Q: What surface does this minibinder cover on its target, the bacterial small ribosomal subunit protein uS5?
The target sequence is MEKIIAVNRVSKTVKGGRHFGFSVLVCVGDQKGRVGIALGKAKAVPDAVRKGLEKAKKGLITVPMYKGTIPHPYLGKFGASSVMLRPAAPGTGVIAGGAVRAIFEALGVKDILSKRIGSNNPVNVAKATLDALKRLRGVAGVAKARGLTPAQVIYG
The starting binder is SEEERILDELEDKFMNKINERIEEANDNNETKNAKKTLDKIQQGFEKEYEDFFKELKSKGFSKKKAKEKVKQLKKYFKSYQ

The two are predicted to dock like this:
């Protein structure tokens, strides 16, 4: 699964005059717990998307999941943006907007709650989301460290 | 120049419309393929190109120059080698 999150025009001053390019934020995922994001830059949007997808595929992360949701809450941060992620019960669905939803759809999470706090810049929101996903610990590891069952880790 | 300032302003307005379409596509989970998303956005943009043309004319661009700038804007969505 491949998604475009945002397209931005960028100005460049180079020898011979002023030129325009594009910076495109993309995400890729296998819908089975692996996801990546990247910025692609080029003079045309399709080329920027292609470059971004190549970079995102090289930087895939594996997200620990349990029965279609994440193992525990976490607040991801990047710049002025924060994204709170919380586990959700089966049937909740993906409660997310814009960039966060795109990442979750590519990831393949079935049930999750999220809330964006601060800046709504899609690049920072996406990076904040990935910050949280990178820091999630597997359910078994958390359960062992705390003396809890997997259900107690996720649902309380 | 004033002409460049007008073009920058109008192109930024156009880019905002593209990002609105991208957000809508993501909220609806309409496509799983980035190329198809771009193609769908481009197909739906005929009114936006027409508005861009009209705004250029209202700012003093000739019909010929306005058409040239719309053609150039469309090129941003075509691949280069």
């Amino acid at each position: 699964m491949e998604k475009i999150i945002a397209v931005n025009r960028v100005s460049k001053t180079v020898k011979g005059g002023r030129h325009f390019g594009f910076s495109v934020l993309v995400c890729v995922g296998d819908q089975k717990g692996r996801v990546g994001i990247a910025l692609g830059k080029a003079k045309a949007v399709p080329d920027a998307v292609r470059k971004g997808l190549e970079k995102a595929k090289k930087g895939l992360i594996t997200v620990p999941m349990y029965k279609g949701t994440i193992p525990h809450p976490y607040l991801g941060k990047f710049g002025a943006s924060s994204v709170m992620l919380r586990p959700a019960a089966p049937g909740t669905g993906v409660i997310a907007g814009g960039a966060v939803r795109a990442i979750f759809e590519a990831l393949g999470v079935k049930d999750i709650l999220s809330k964006r706090i601060g800046s709504n810049n899609p690049v920072n929101v996406a990076k904040a989301t990935l910050d949280a996903l990178k820091r999630l610990r597997g359910v078994a590891g958390v359960a062992k460290a705390r003396g809890l069952t997997p259900a107690q880790v996720i649902y309380g | 120049s004033e002409e460049e300032r007008i073009l920058d302003e109008l192109e930024d307005k156009f880019m905002n419309k593209i990002n609105e379409r991208i957000e809508e596509a993501n909220d609806n989970n309409e496509t799983k393929n980035a190329k198809k998303t771009l193609d769908k956005i481009q197909q739906g943009f005929e009114k936006e190109y027409e508005d861009f043309f009209k705004e250029l004319k209202s700012k003093g661009f000739s019909k010929k120059k306005a058409k040239e700038k719309v053609k150039q804007l469309k090129k941003y969505f075509k691949s280069y080698q």

A: It lies across the target's N-terminal strands and neighboring helices. Its first helix runs past target R18, R9, V7 and I4, while its other helices meet I4, F22 and V45. The structures and every change in binding come from computation, with no measurement to confirm them.

Q: Each mutant is a change to the binder, compared with the template, the best design so far. Does K32->D retain, exceed or fall short of the template's predicted binding?

A: It retains it. This loop residue touches target M1 and forms a backbone hydrogen bond with target E2. Aspartate does both too, so the charge seems unimportant.

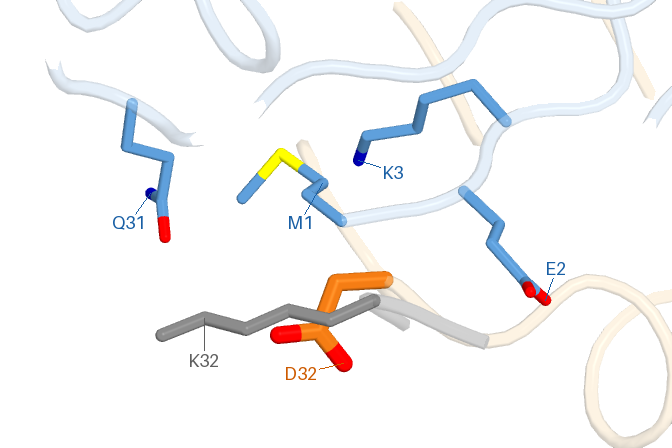
K32->D beside target M1, E2 and K3, with the old side chain in gray, the new one in orange and target residues in blue. Here and below, any dashes link polar atoms that lie close in one sampled model; the text counts only contacts that most of the models share.

Q: Say whether D8->A raises predicted binding.

A: It doesn't; binding is flat. In the first helix, D8 forms salt bridges with target R9 and R18, which alanine only grazes. This template apparently can spare them.

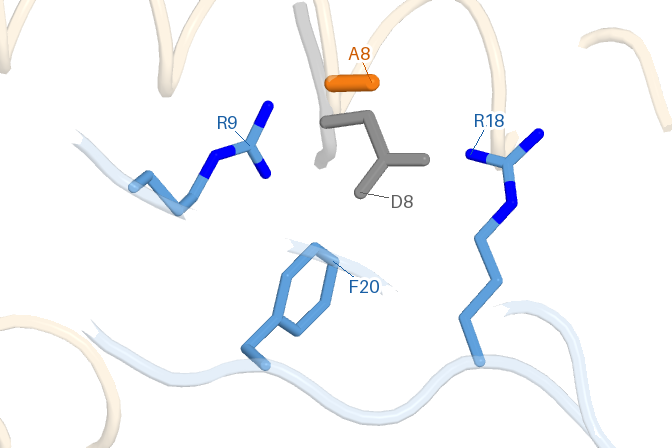
D8->A near target R9, R18 and F20.

Q: Can N29->G + S79->V be regarded as beneficial?

A: No, it is predicted to be inconsequential. Both are loop positions. Glycine drops the hydrogen bond to target K3, and valine trades one to target D47 for packing against P46.

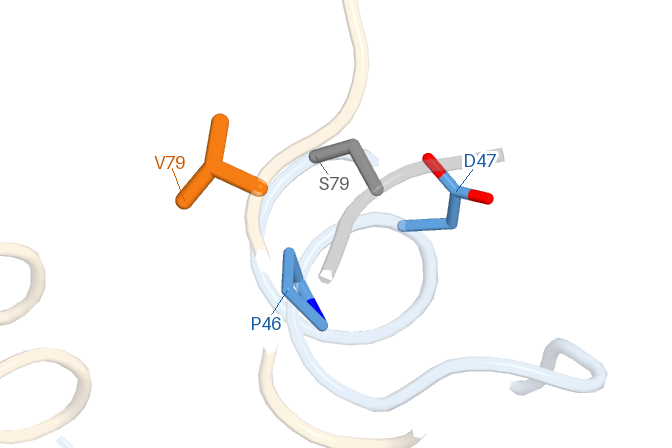
S79->V near target P46 and D47.

Q: Does I22->V improve affinity?

A: No, predicted affinity is steady. I22, in the first helix, rests on target I4, I5 and V7. The shorter valine keeps the first two, which seems sufficient.

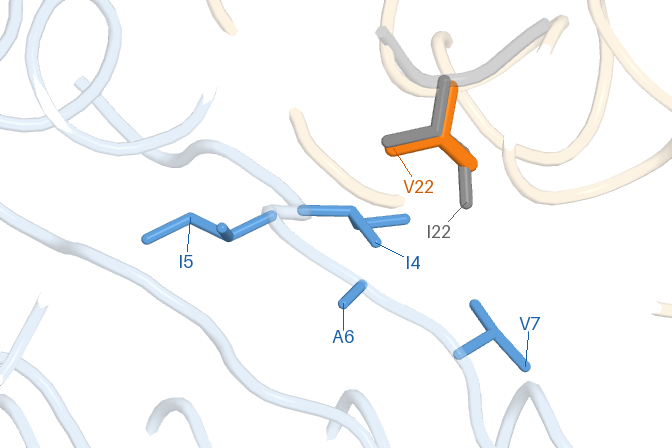
I22->V against target I4, I5 and V7.

Q: How does A34->E + S79->Q compare with the template?

A: Its predicted binding falls short. A34, in the second helix, touches target I4. Glutamate also reaches V49 and L53, but brings a negative charge to that hydrophobic patch and close to target E2, a plausible cost. Q79 meanwhile exchanges the bond to target D47 for contact with P46, so the blame is uncertain.

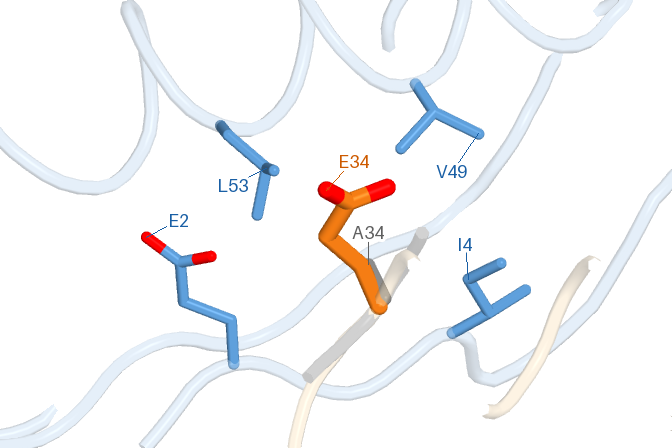
A34->E among target E2, I4, V49 and L53.

Q: Does A34->P + Q42->M raise binding?

A: It does, by a large predicted margin, and this mutant becomes the template. Where alanine meets only target I4, proline nestles against E2, K3, I4, V49 and L53. Its uncharged ring plausibly suits that patch and may steady the helix's start. Position 42, in the same helix, has no lasting target contact before or after, though neither substitution is tested alone.

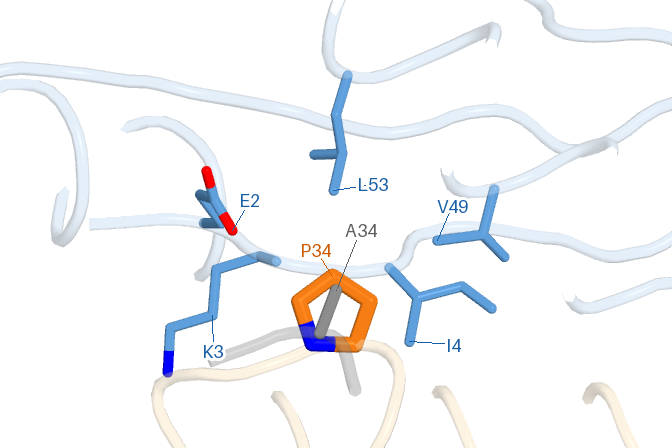
A34->P among target E2, K3, I4, V49 and L53.

Q: Is E11->M beneficial?

A: Yes, it is predicted to be, and it joins the template. E11, in the first helix, lies against target R9 and F20 and forms salt bridges with R9 and R18. Methionine gives up the bridges but packs against R9, F20 and F22. Covering those aromatic rings with a nonpolar chain seems worth more than the charge.

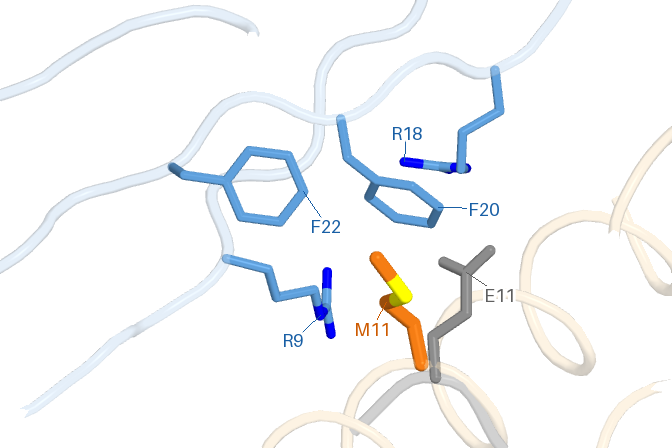
E11->M beside target R9, R18, F20 and F22.

Q: Would M11->G + N26->F improve affinity?

A: No, predicted affinity drops sharply. Glycine abandons target F20 and F22. Further along the first helix, phenylalanine adds contact with target K3 and I5 but loses N26's hydrogen bond to the I4 backbone. Either substitution could be responsible.

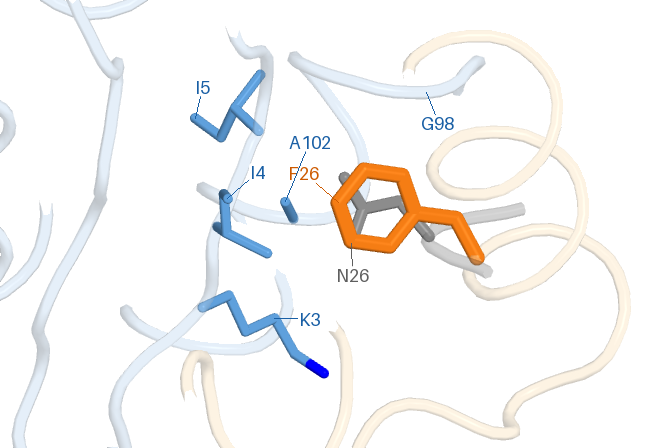
N26->F near target K3, I4, I5, G98 and A102.

Q: Where does N26->I stand against the template?

A: It retains the predicted binding. Isoleucine also loses the bond to target I4, but keeps contact with G98 and A102 and adds R101. Packing may compensate for the bond.

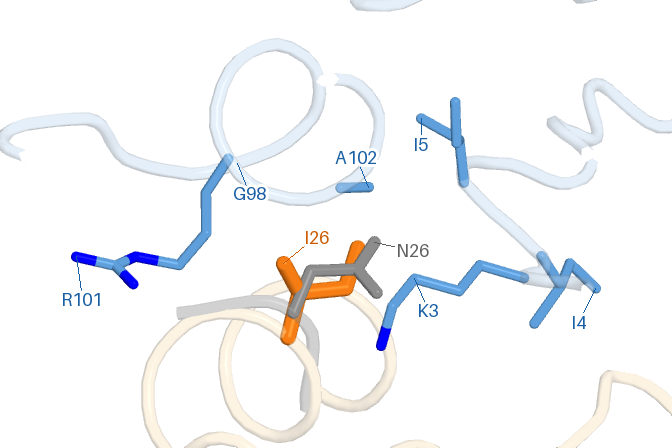
N26->I near target I4, G98, R101 and A102.

Q: Say whether Y80->H raises binding.

A: It doesn't; the prediction is flat. Near the binder's C-terminus, tyrosine leans on target D47. Histidine hardly reaches it, suggesting that this contact contributes little.

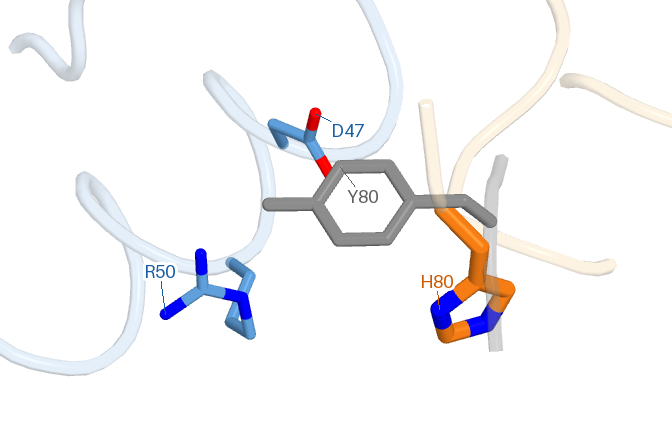
Y80->H near target D47 and R50.

Q: Can D8->A + N26->I be considered beneficial?

A: No, it is predicted to be strongly detrimental. Alanine loses the salt bridges to target R9 and R18 and a hydrogen bond to S11. Isoleucine loses the bond to target I4 and, here, contact with G98. Each is tolerated alone, but D8->A was judged with E11 still present. D8 may matter more without that acidic neighbor, or the helix may not withstand losses at both ends.

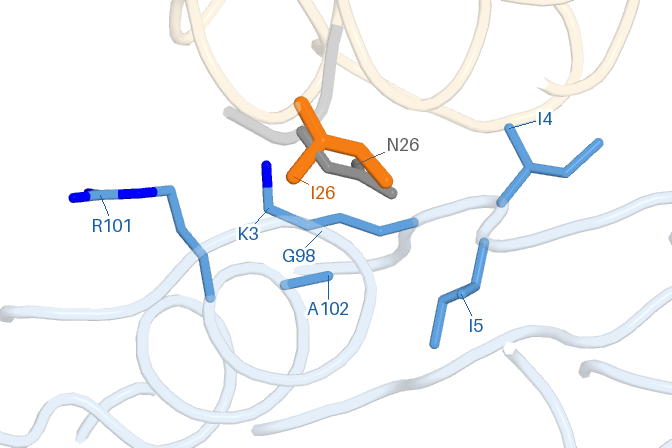
N26->I, within the double mutant, near target I4, G98, R101 and A102.

Q: Does E4->D + F77->Y improve affinity?

A: No, predicted affinity drops. Early in the first helix, the shorter aspartate still touches target R18 but loses the salt bridge. In the third helix, tyrosine sits on target V45 as phenylalanine does, while adding a hydroxyl that may not suit a nonpolar site. The two effects can't be separated.

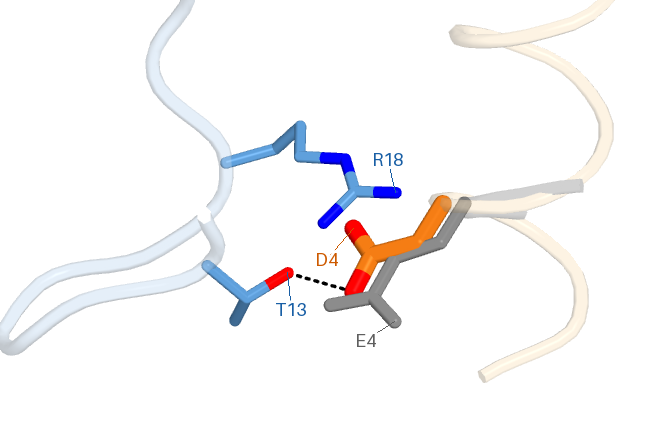
E4->D near target T13 and R18.

Q: Does F77->L retain, exceed or fall short of the template's binding?

A: It is predicted to fall far short. Leucine keeps target V45 and even adds F22, so local contacts don't explain the loss. The distant salt bridge from binder D8 to target R18 disappears, hinting that the ring helps position the whole binder.

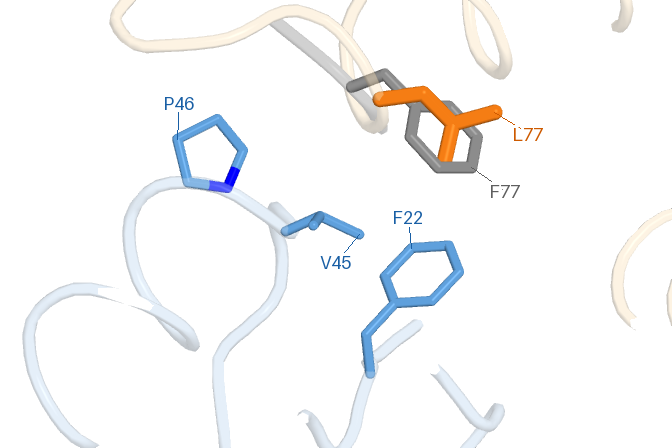
F77->L beside target F22, V45 and P46.

Q: Does Y76->M raise binding?

A: It doesn't; it lowers predicted binding. Y76, in the third helix, packs against target F20 and F22 and hydrogen-bonds to the F20 backbone. Methionine keeps F22 and a backbone bond to target V45, but loses both links to F20, the likely cost.

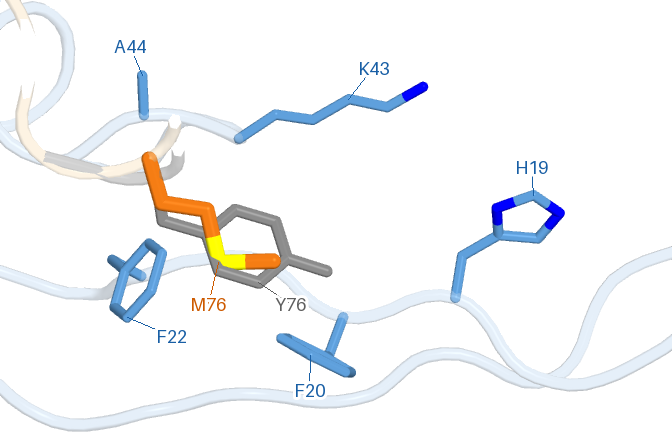
Y76->M near target F20, F22, K43 and A44.

Q: Is N26->I + K32->D beneficial?

A: No, it is inconsequential in the prediction. Isoleucine again swaps the bond to target I4 for contact with R101, and binder N29 moves its hydrogen bond from target K3 to R101. Position 32 only brushes target E2 with either side chain.

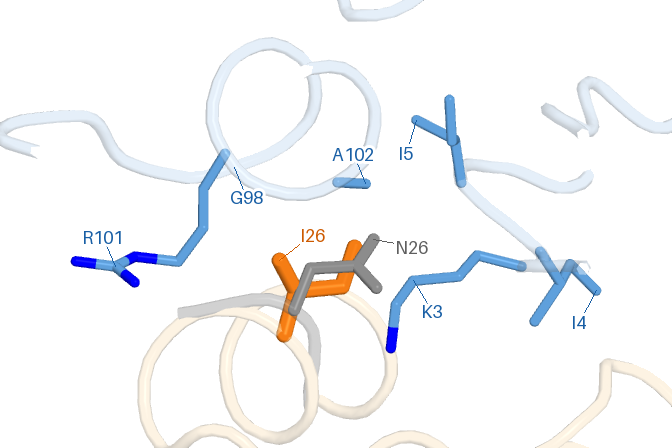
N26->I, within this double mutant, near target K3, I4, G98, R101 and A102.

Q: Would E4->D + D8->Q improve affinity?

A: No, predicted affinity is steady. Glutamine gives up D8's salt bridges and its bond to target S11, but packs against R9 and K12, while D4 keeps the bridge to target R18 here. Position 8 therefore need not be acidic. The result also casts suspicion on F77->Y in the earlier pair, without proving it.

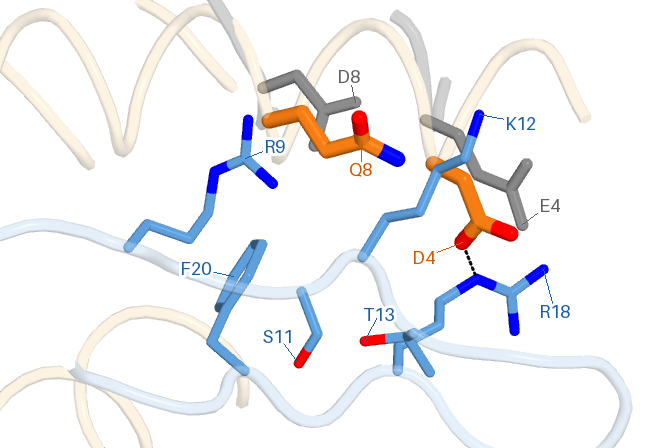
E4->D + D8->Q near target R9, S11, K12 and R18.

Q: How does N26->Q compare with the template?

A: It falls short in predicted binding. Glutamine keeps the bond to target I4 and adds one to K3, but leaves G98, and binder N29 loses its hold on target K3 and E105. N29 loses those with the tolerated isoleucine too, so leaving G98 may be the more telling difference.

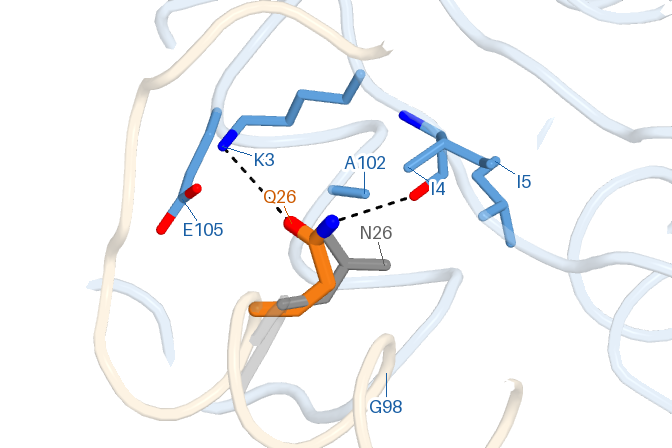
N26->Q near target K3, I4, G98, A102 and E105.

Q: Say whether D27->T raises binding.

A: It doesn't; predicted binding is flat. At the end of the first helix, both residues hydrogen-bond to the backbone of target G98, so the charge appears unnecessary.

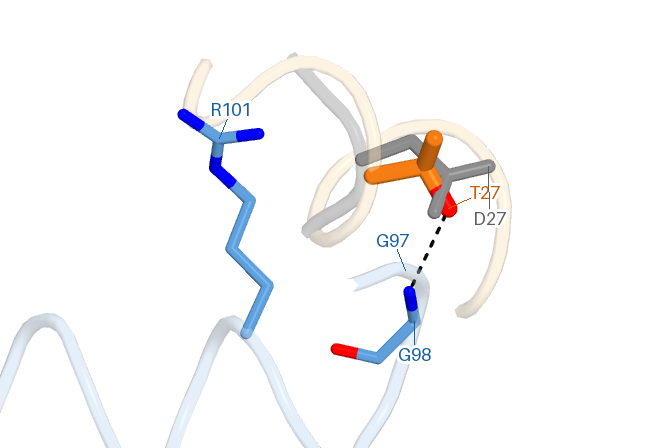
D27->T near target G97, G98 and R101.

Q: Can E4->W be regarded as beneficial?

A: No, it is predicted to be inconsequential. Tryptophan replaces the salt bridge to target R18 with packing against R18, H19 and F20. Binder D8 loses its own bridge to R18 and binder M11 leaves target F22, perhaps offsetting the new contacts.

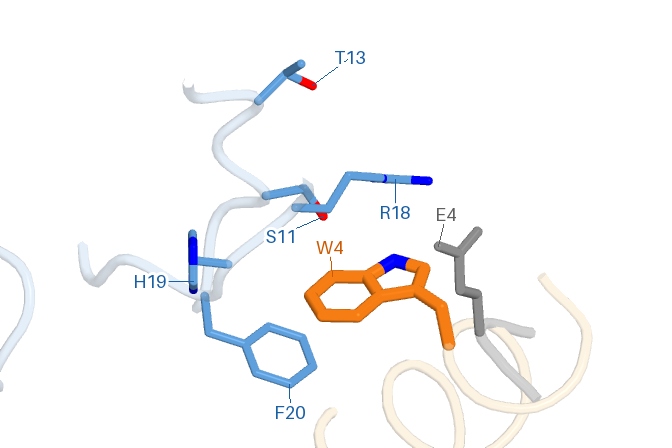
E4->W beside target R18, H19 and F20.

Q: Which design is best overall?

A: The one carrying E11->M + A34->P + Q42->M, which is predicted to bind far better than the start, with a confidently modelled interface. Its sequence is SEEERILDELMDKFMNKINERIEEANDNNETKNPKKTLDKIMQGFEKEYEDFFKELKSKGFSKKKAKEKVKQLKKYFKSYQ

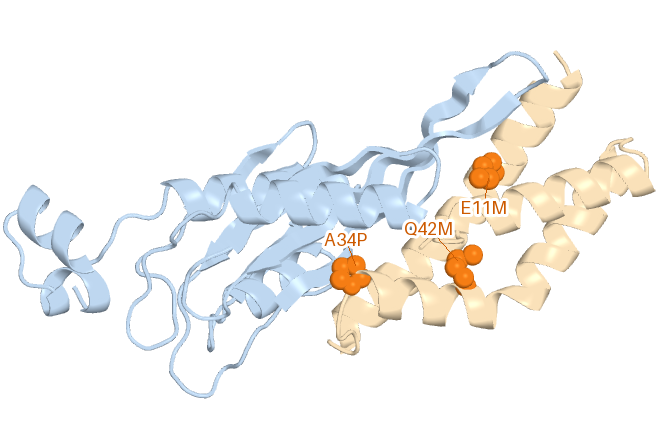
The final complex, with the target in pale blue, the binder in pale orange and the side chains that differ from the start as orange spheres.

Q: What does this target want from a binder?

A: The predictions favor nonpolar cover on two patches. One is target I4, V49 and L53, met by proline at binder position 34, which arrives together with M42. The other is target F20, F22 and nearby V45, met by methionine at 11, tyrosine at 76 and phenylalanine at 77. Between the patches, binder M15, N19 and I22 line the target's first strand, though only 22 is varied, and it accepts valine.

Binder position 26 does best with asparagine or isoleucine lying against target G98 and A102. Acidic residues at 4 and 8 complement target R9 and R18, but can be replaced by side chains that still make contact. Positions 27, 32 and 80 tolerate the substitutions tried.

The predictions argue against replacing the rings at 76 and 77 with aliphatic chains, against glutamine at 26, and against pairing alanine at 8 with isoleucine at 26. Less certainly, since they appear only in double mutants, they also disfavor glutamate at 34, glycine at 11, phenylalanine at 26 and tyrosine at 77.